The target is the abasic site processing protein from Burkholderiales, or possibly one domain of it: MCNRYETPDELAVQRYWQVGRQDATAPWPRGVFPRAPGPFIRRAREAAGYERELVVGQWGLIPWFAKEAKLKYPTNNARSEELEQKASYKEPWKRGQRCIIPAATFDEPNWETGHNVWWRFRRTDGDPWGLAGLWNTWTDKATGEVLESYTMLTINADEHPLMRRMHKPDPKASADHPDKRSVIPLDPSDFDRWLEGTPAQARALLRLAPVEVFDAGPASD
The binder is a nanobody, and its starting sequence is: QVQLVESGGGLVQPRGSLRLSCAASGFRLSDARNSWYRQAPGKEREMVSTITSIEEKMNYSDSVKGRFTISRDNAKNTVYLHMNSLKPEDTAVYYCNAKRFFDSPWGQGTQVTVSS

The predicted pose of the binder on its target:
């Protein structure tokens, strides 16, 4: 599971995705951890004159039924195979609330040496990651505050030559089903289809990225 | 104020060797994909060699494979091109490039001339 990533600079995000920022009040940190603010890109409303919009929200989706913004369980990752079965994610998925999460890098633990060595992942071509996600807008009934939040989608990576190497082995998992996970990098040519397509078109984009897309190795810090 | 400055070019005889250097300031080369390009008179700029940011995977054009080596010294924030077995067709201006997320700065170039 991805629990930390580095964002690109705001101007670089705006330039690469050709987006303007909504009237968001907070900047976001370069390093994003669960529940920290971070950028995401969603389909703009027609009245705004933009095809896409940049939004700042919490990395940890707040579902419609939440009583308060701070959940008792993590929602920064969502298994793409289980979206329609999970209460936190089925409504955002059904409503087409898809987003792109811009990232310069993401980190994953590697235990091949018997100890954790953080690995860092950058695109080989030098462009930013556009990671598949879902978003939600939640209103605090007590305060009236409107909060934006998002989750990063993951997919099974048991057969991916690189991503299967990540994470601590689960002693309860079988060798045949180690339950390895990968984030879902979108091809740039698929950004519009991911944001605007039908649910069937979007589900077809939930796939493992080719190994050669990843420029990865041990992070020295 | 990002900057790349190449050095190490010059006049050399065939089968000679040169080492080009590209020193970066204002950013870390290890955060970028680093490349050497060259441009001969009347020709388009062409890729010579690349090294990726994290894995440091090296790639070479067919015309230089086995003769040129790219390397990077992160402590000195410098990328090198080690050129051996030089040929007259290697005569060109050599440029350093760093592909970053939002820009792709270039150096001013350094001339390499291999006498015929």
Every structure and every binding outcome discussed here is computed; none has been measured at the bench.

## Trial 1: position 54

Count straight along the binder chain to Ile54, in CDR2. Its side chain lies against the target's Arg120, Phe121, Arg122, Asp215, Ala216 and Gly217, and its backbone hydrogen-bonds to Asp215. Is the interaction with the target likely to be reinforced by p.Ile54Tyr, which puts a larger, aromatic, partly polar side chain there?

No, the prediction is that it is undermined, and the starting design remains the current lead. The model doesn't settle on a trustworthy placement for Tyr54, so its new contacts can't be read. Perhaps the bulkier ring fits poorly where Ile54 sat.

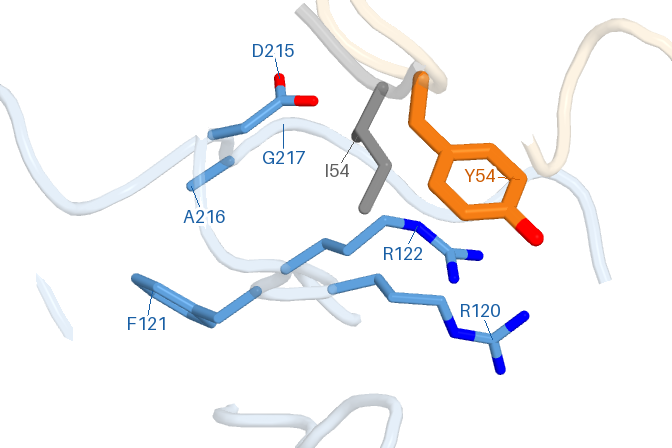
p.Ile54Tyr laid onto the earlier design's pose, with the old side chain in gray, the new one in orange, and target residues including Arg120, Phe121, Arg122 and Asp215 in blue. Each close-up shows one of several predicted models, with close polar atoms joined by dashes; some don't hold up in repeat predictions, and the text doesn't count them.

## Trial 2: positions 54 and 100

Now keep that tyrosine and add a second substitution in CDR3, where binder Arg100 only grazes the target's Gly126. Is the p.Ile54Tyr, p.Arg100His variant a weaker or stronger partner for the target?

Weaker, according to the prediction, so the current lead stands. Neither new side chain is placed reliably. Tyr54 already looks unfavorable alone, which may be enough to explain the result; what His100 contributes can't be separated from it.

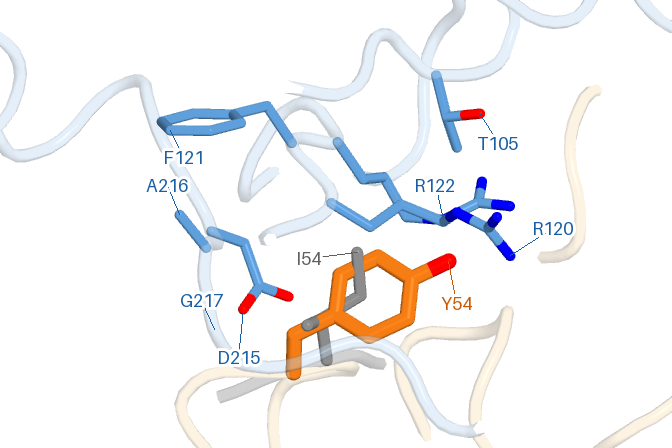
p.Ile54Tyr from the paired variant, near the target's Arg120, Arg122, Asp215 and Gly217.

## Trial 3: position 33

Move to CDR1. Binder Arg33 lies against the target's Asp125, yet no salt bridge is modelled between these opposite charges. Suppose we can afford only substitutions that improve binding: does p.Arg33Ile qualify?

It qualifies; predicted binding goes up, and the variant becomes the current lead. Ile33 rests on Asp125 and also on Gly126, while the binder's Phe101 gains contact with Gly126. One plausible reason is that a long charged side chain with no modelled salt bridge gains little here, whereas a compact nonpolar one can simply fill the space.

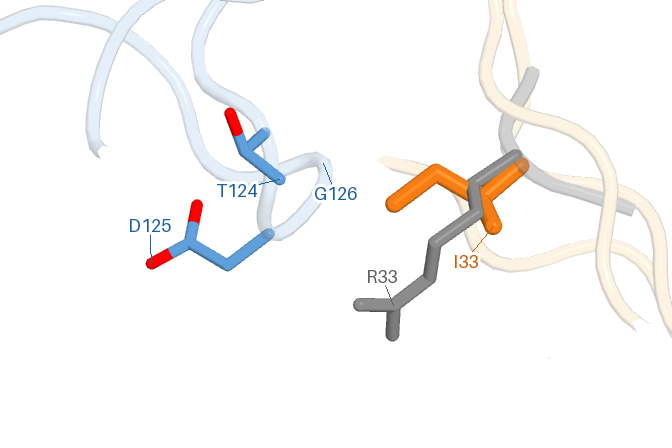
p.Arg33Ile beside the target's Thr124, Asp125 and Gly126.

## Trial 4: positions 54 and 101

Two substitutions arrive together: p.Ile54Pro in CDR2 and p.Phe101Tyr in CDR3. We have met Ile54's contacts. Phe101 lies over the target's Pro8, Ala104, Gly126, Asp127 and Pro128. Is the pair likely to reinforce the interaction?

No; it is predicted to be badly undermined, and the Ile33 design remains the current lead. The new contacts can't be read with confidence. Proline has no backbone N-H to offer and is rigid, so it may disturb this stretch of CDR2, but the trial doesn't tell us how much of the loss belongs to either substitution.

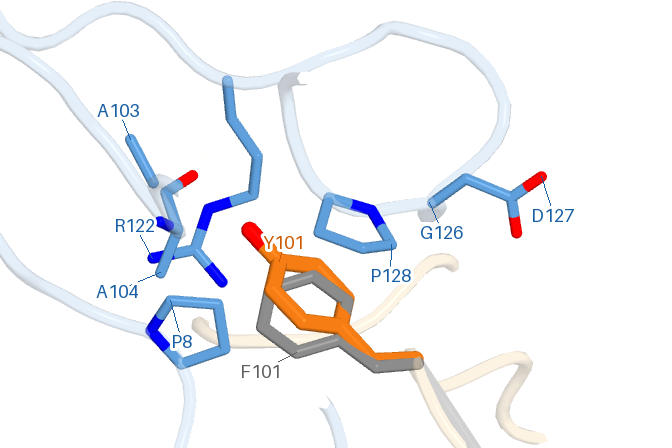
p.Phe101Tyr laid onto the earlier design's pose, near the target's Pro8, Ala104, Gly126 and Pro128.

## Trial 5: position 54

What if we change Ile54 as gently as possible? Leucine has the same atoms and the same nonpolar character, only branched differently. Against the same six target residues, is the p.Ile54Leu variant a weaker or stronger partner?

Much weaker, it is predicted, and the current lead is kept. Leu54 has no reliably modelled placement, so the contacts don't explain the size of the drop. The inference is that this site is sensitive to side-chain shape, and not only to greasiness.

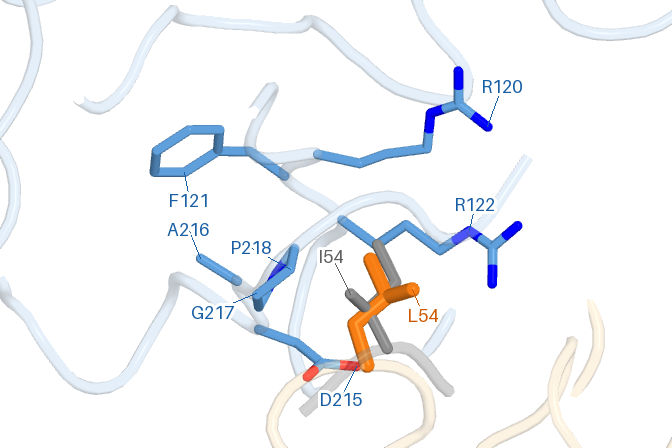
p.Ile54Leu near the target's Arg120, Phe121, Arg122, Asp215 and Gly217.

## Trial 6: positions 100 and 102

Back to CDR3, with two substitutions at once. Arg100 still only grazes the target's Gly126, and Phe102 rests against Ala12. Do p.Arg100Asn and p.Phe102Asp, made together, earn a place if only improvements are allowed?

They do; predicted binding rises by a large margin, and the pair joins Ile33 in the current lead. Asp102 forms a salt bridge with the target's Arg30, and its side chain hydrogen-bonds to the backbone of Asp9. It also lies close to Asp9's own negative charge, a possible cost. Asn100 touches Gly126 as lightly as Arg100 did, while Phe101 gains a backbone-to-backbone hydrogen bond with Gly126. The new charge pairing is a likely contributor, but the two substitutions aren't tested apart.

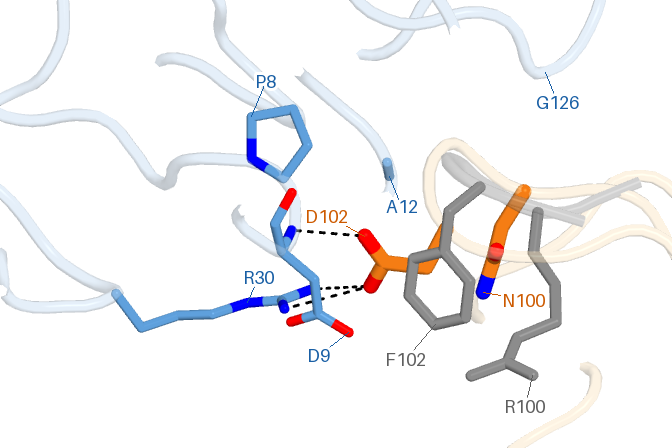
p.Arg100Asn and p.Phe102Asp, with the old binder laid onto the new pose, near the target's Asp9, Ala12, Arg30 and Gly126.

## Trial 7: position 101

In this lead, the binder's Phe101 lies against the target's Pro8, Ala104, Arg122 and Pro128, and its backbone pairs with Gly126. Is p.Phe101Lys, trading an aromatic ring for a positive charge, likely to reinforce that?

No, likely undermined, the model says, so Phe101 stays in the current lead. Lys101 keeps Pro8 and Ala104 but loses Arg122, Pro128 and the backbone hydrogen bond. It also comes near Arg30, another positive charge. Losing the ring and adding that repulsion would both be expected to hurt.

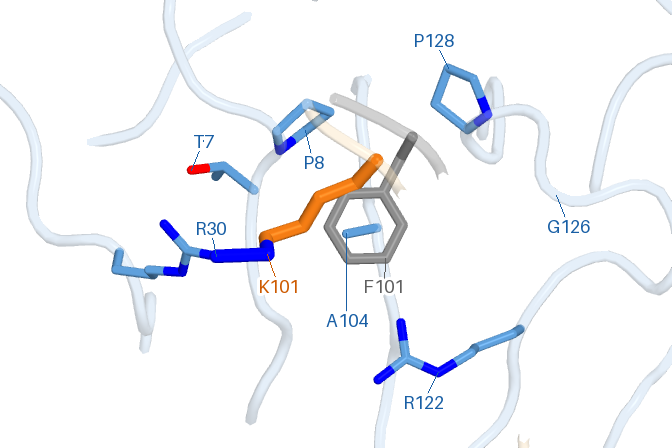
p.Phe101Lys near the target's Pro8, Arg30, Ala104, Arg122 and Pro128.

## Trial 8: position 101

Suppose we keep the ring and add only a hydroxyl group. With the same Phe101 contacts as our reference, is the p.Phe101Tyr variant a weaker or stronger partner for the target?

Stronger, it is predicted, and Tyr101 enters the current lead. It still covers Pro8, Ala104 and Pro128 and keeps the backbone hydrogen bond with Gly126, although contact with Arg122 is no longer listed. No new contact explains the gain. Perhaps a ring with a polar edge suits this mixed surface better than a wholly nonpolar one.

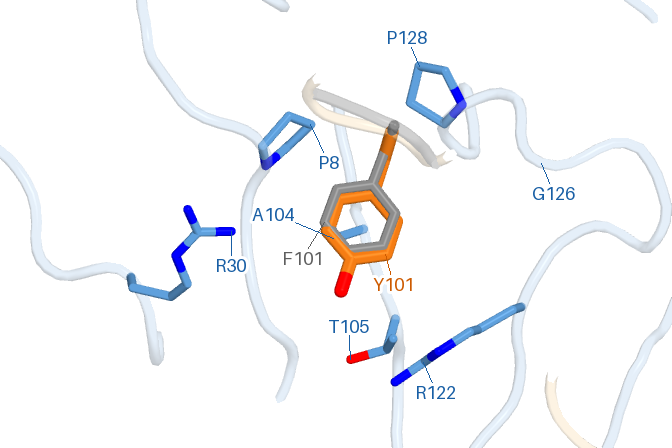
p.Phe101Tyr near the target's Pro8, Ala104, Arg122, Gly126 and Pro128.

## Trial 9: positions 54 and 100

Does leucine deserve a second hearing at position 54, now that the surroundings have changed? This time p.Ile54Leu comes with p.Asn100Asp. Ile54 still touches the target's Arg120, Arg122, Asp215, Ala216 and Gly217; Asn100 grazes Gly126. Does the pair qualify as an improvement?

It doesn't; predicted binding falls steeply, and the current lead is unchanged. Leu54 is now placed, and it keeps every one of those contacts except Gly217, along with the backbone hydrogen bond to Asp215. Asp100 still only grazes Gly126, and the binder's Asp31 loses its packing against Arg122. Leucine's different shape is again a reasonable suspect, but the share due to Asp100 is unknown.

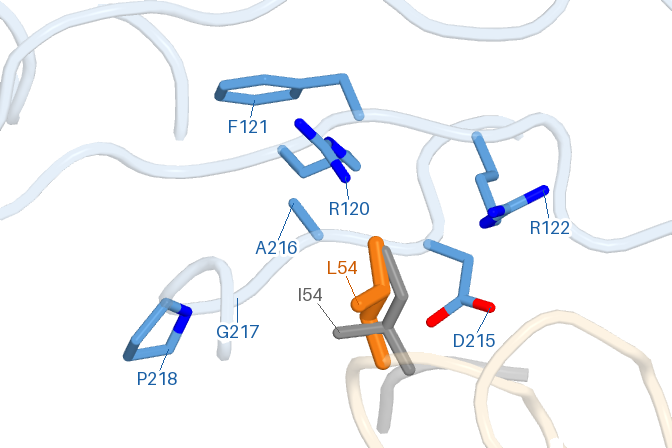
p.Ile54Leu from the paired variant, near the target's Arg120, Arg122, Asp215 and Gly217.

## Trial 10: position 100

Can a residue that hardly touches the target still matter? Take Asn100, grazing Gly126, and trim it with p.Asn100Ala. Is the interaction likely to be reinforced?

No; the prediction is a large loss, and Asn100 stays in the current lead. Ala100 grazes Gly126 just as before. What changes is next door: the binder's Asp102 loses both its salt bridge with Arg30 and its hydrogen bond to the backbone of Asp9. Some contacts appear elsewhere, including one from Lys99 to the backbone of Asp125, without rescuing the prediction. Asn100 may therefore matter indirectly, through its polar side chain's influence on the loop.

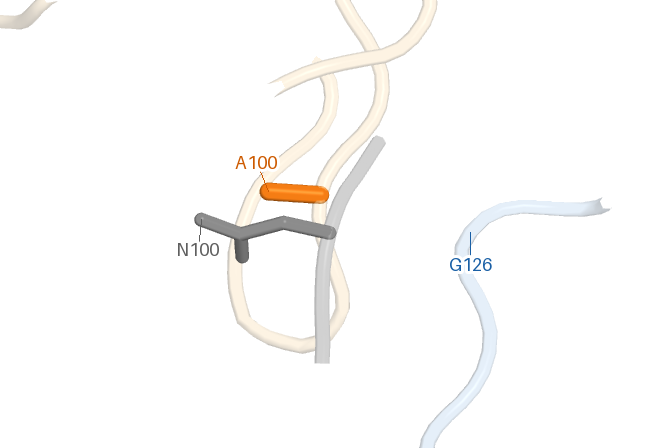
p.Asn100Ala beside the target's Gly126.

## Trial 11: position 33

Return to CDR1, where Ile33 now makes only light contact with the target's Thr124, Asp125 and Gly126. Remove one carbon with p.Ile33Val: is the variant a weaker or stronger partner?

Stronger, by the model's reckoning, so Val33 joins the current lead. It rests more firmly on Asp125, and the binder's Lys99 now lies against Asp127, while Asp31 gives up a backbone hydrogen bond to Arg122. A slightly smaller nonpolar side chain may simply fit better here.

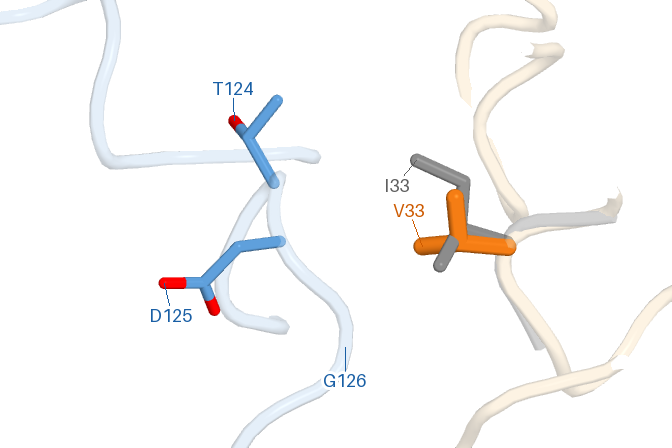
p.Ile33Val beside the target's Thr124, Asp125 and Gly126.

## Trial 12: position 52

In CDR2, the binder's Thr52 lightly touches the target's Thr124 and Asp215. Would a larger side chain make better use of that spot? If only improvements count, does p.Thr52His qualify?

It doesn't; predicted binding goes down, and Thr52 remains. His52 settles against Thr124, but its light contact with Asp215 disappears. The larger ring may be too big for a spot that suits a small residue.

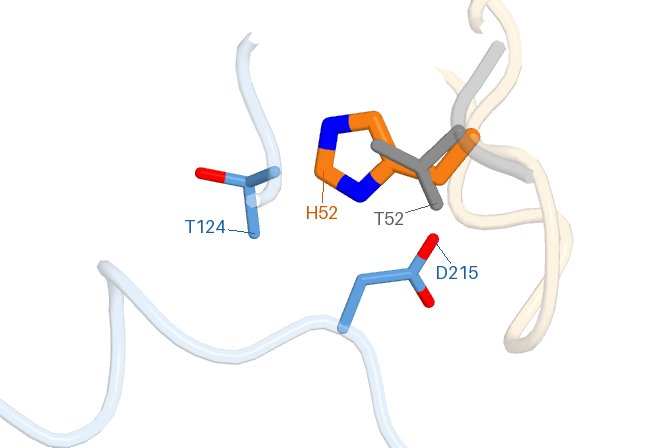
p.Thr52His near the target's Thr124 and Asp215.

## Trial 13: position 101

Must residue 101 be aromatic, or will any large nonpolar side chain do? Tyr101 currently lies against the target's Ala104, Arg122 and Pro128, with its backbone hydrogen-bonded to Gly126. Is p.Tyr101Met likely to reinforce the interaction?

No, likely undermined, on this prediction, and the current lead keeps Tyr101. Met101 actually touches more residues: Pro8, Ala104, Gly126, Asp127 and Pro128. But it loses Arg122 and the backbone hydrogen bond, and the binder's Val33 comes away from Asp125. More neighbors don't guarantee a better interface; the missing aromatic ring is a plausible reason.

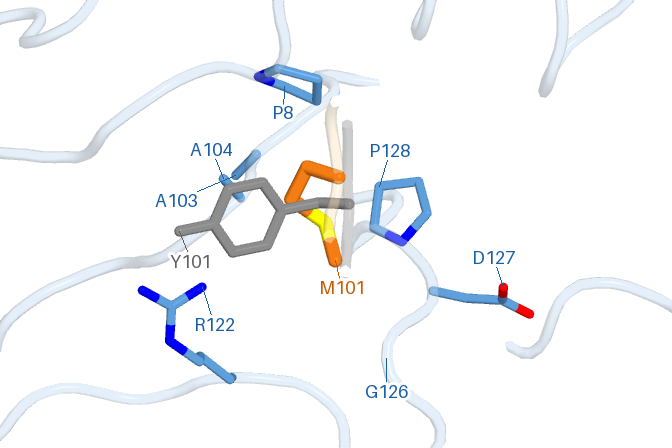
p.Tyr101Met near the target's Pro8, Ala104, Arg122, Gly126 and Pro128.

## Trial 14: positions 33 and 53

Here p.Val33Ile restores an earlier residue, while p.Ser53Gly removes a side chain in CDR2. Val33 rests on the target's Asp125. Ser53 hydrogen-bonds to Arg122, and its backbone does the same to Asp215. Is this double variant a weaker or stronger partner?

Far weaker, it is predicted, and the current lead stands. Ile33 still rests on Asp125, and Gly53 keeps the backbone hydrogen bond, but the one to Arg122 is gone. Losing that polar contact probably hurts, though Ile33 already looked less favorable than valine, so the blame can't be divided cleanly.

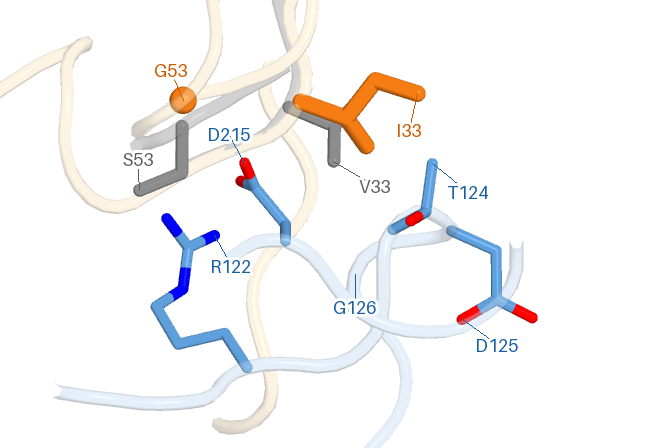
p.Val33Ile and p.Ser53Gly near the target's Arg122, Asp125, Gly126 and Asp215.

## Trial 15: position 52

Thr52 still touches the target's Thr124 and Asp215 only lightly. Could a polar amide do more beside that aspartate? Put p.Thr52Asn to the test: does it qualify as an improvement?

It doesn't; binding is predicted to go down, and threonine stays in the current lead. Asn52 does rest more firmly on Asp215, and the binder's Tyr101 picks up Pro8. These contacts don't explain the loss. Perhaps threonine's mix of a methyl and a hydroxyl group suits the spot better than a purely polar amide.

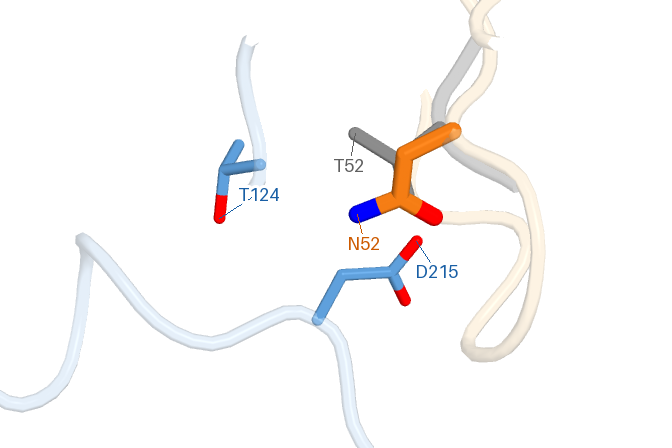
p.Thr52Asn near the target's Thr124 and Asp215.

## Trial 16: position 52

What, then, if we keep the hydroxyl and remove only the methyl? From the same light contacts with Thr124 and Asp215, is p.Thr52Ser likely to reinforce the interaction?

No, likely undermined once more, and Thr52 is retained. Ser52 even gains a hydrogen bond to Asp215, and the binder's Glu55 lies against that same residue, whose charge matches its own. Meanwhile Asp31 loses its packing against Arg122. The missing methyl group is a reasonable suspect, since the hydroxyl is still there.

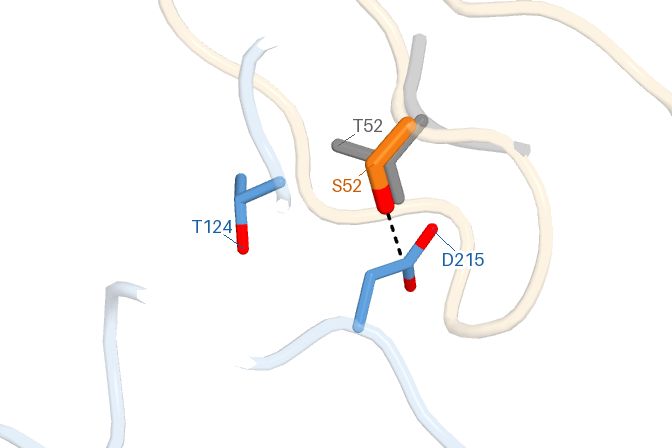
p.Thr52Ser near the target's Thr124 and Asp215.

## What does this target want from a binder?

The best design overall is the lead set in Trial 11, which differs from the start by p.Arg33Val, p.Arg100Asn, p.Phe101Tyr and p.Phe102Asp. It is predicted to bind far better than the start: QVQLVESGGGLVQPRGSLRLSCAASGFRLSDAVNSWYRQAPGKEREMVSTITSIEEKMNYSDSVKGRFTISRDNAKNTVYLHMNSLKPEDTAVYYCNAKNYDDSPWGQGTQVTVSS

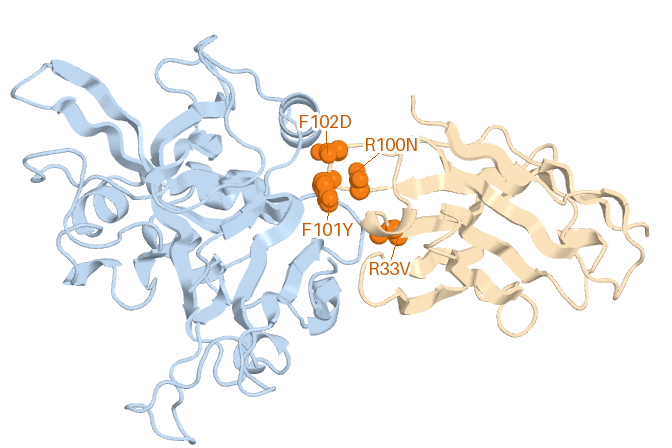
The whole final complex, with the target in pale blue, the binder in pale orange, and the side chains that differ from the start as orange spheres.

So what do the predictions favor? At position 54, they favor isoleucine, set against the strand residues around Arg120, Arg122 and Asp215. Tyrosine and leucine each fare worse alone, and proline fails in company, so avoid assuming that any nonpolar residue will serve.

At position 33, facing Asp125, they favor a small, branched nonpolar side chain: valine over isoleucine, and isoleucine over arginine. At 101, they favor an aromatic, with tyrosine ahead of phenylalanine; lysine and methionine both lose ground.

At 102, an aspartate able to reach Arg30 and the backbone of Asp9 looks valuable, though it was tested only alongside Asn100. That asparagine is itself favored over alanine, despite hardly touching the target.

At 52, keep threonine: histidine, asparagine and serine all look worse, even where they gain contacts. At 53, serine's link to Arg122 seems worth preserving, with the doubt that its loss was tested only in a pair.

And the general lesson? Match the target's charges where a partner is within reach, respect shape where the fit is close, and don't judge a substitution by how many residues it touches.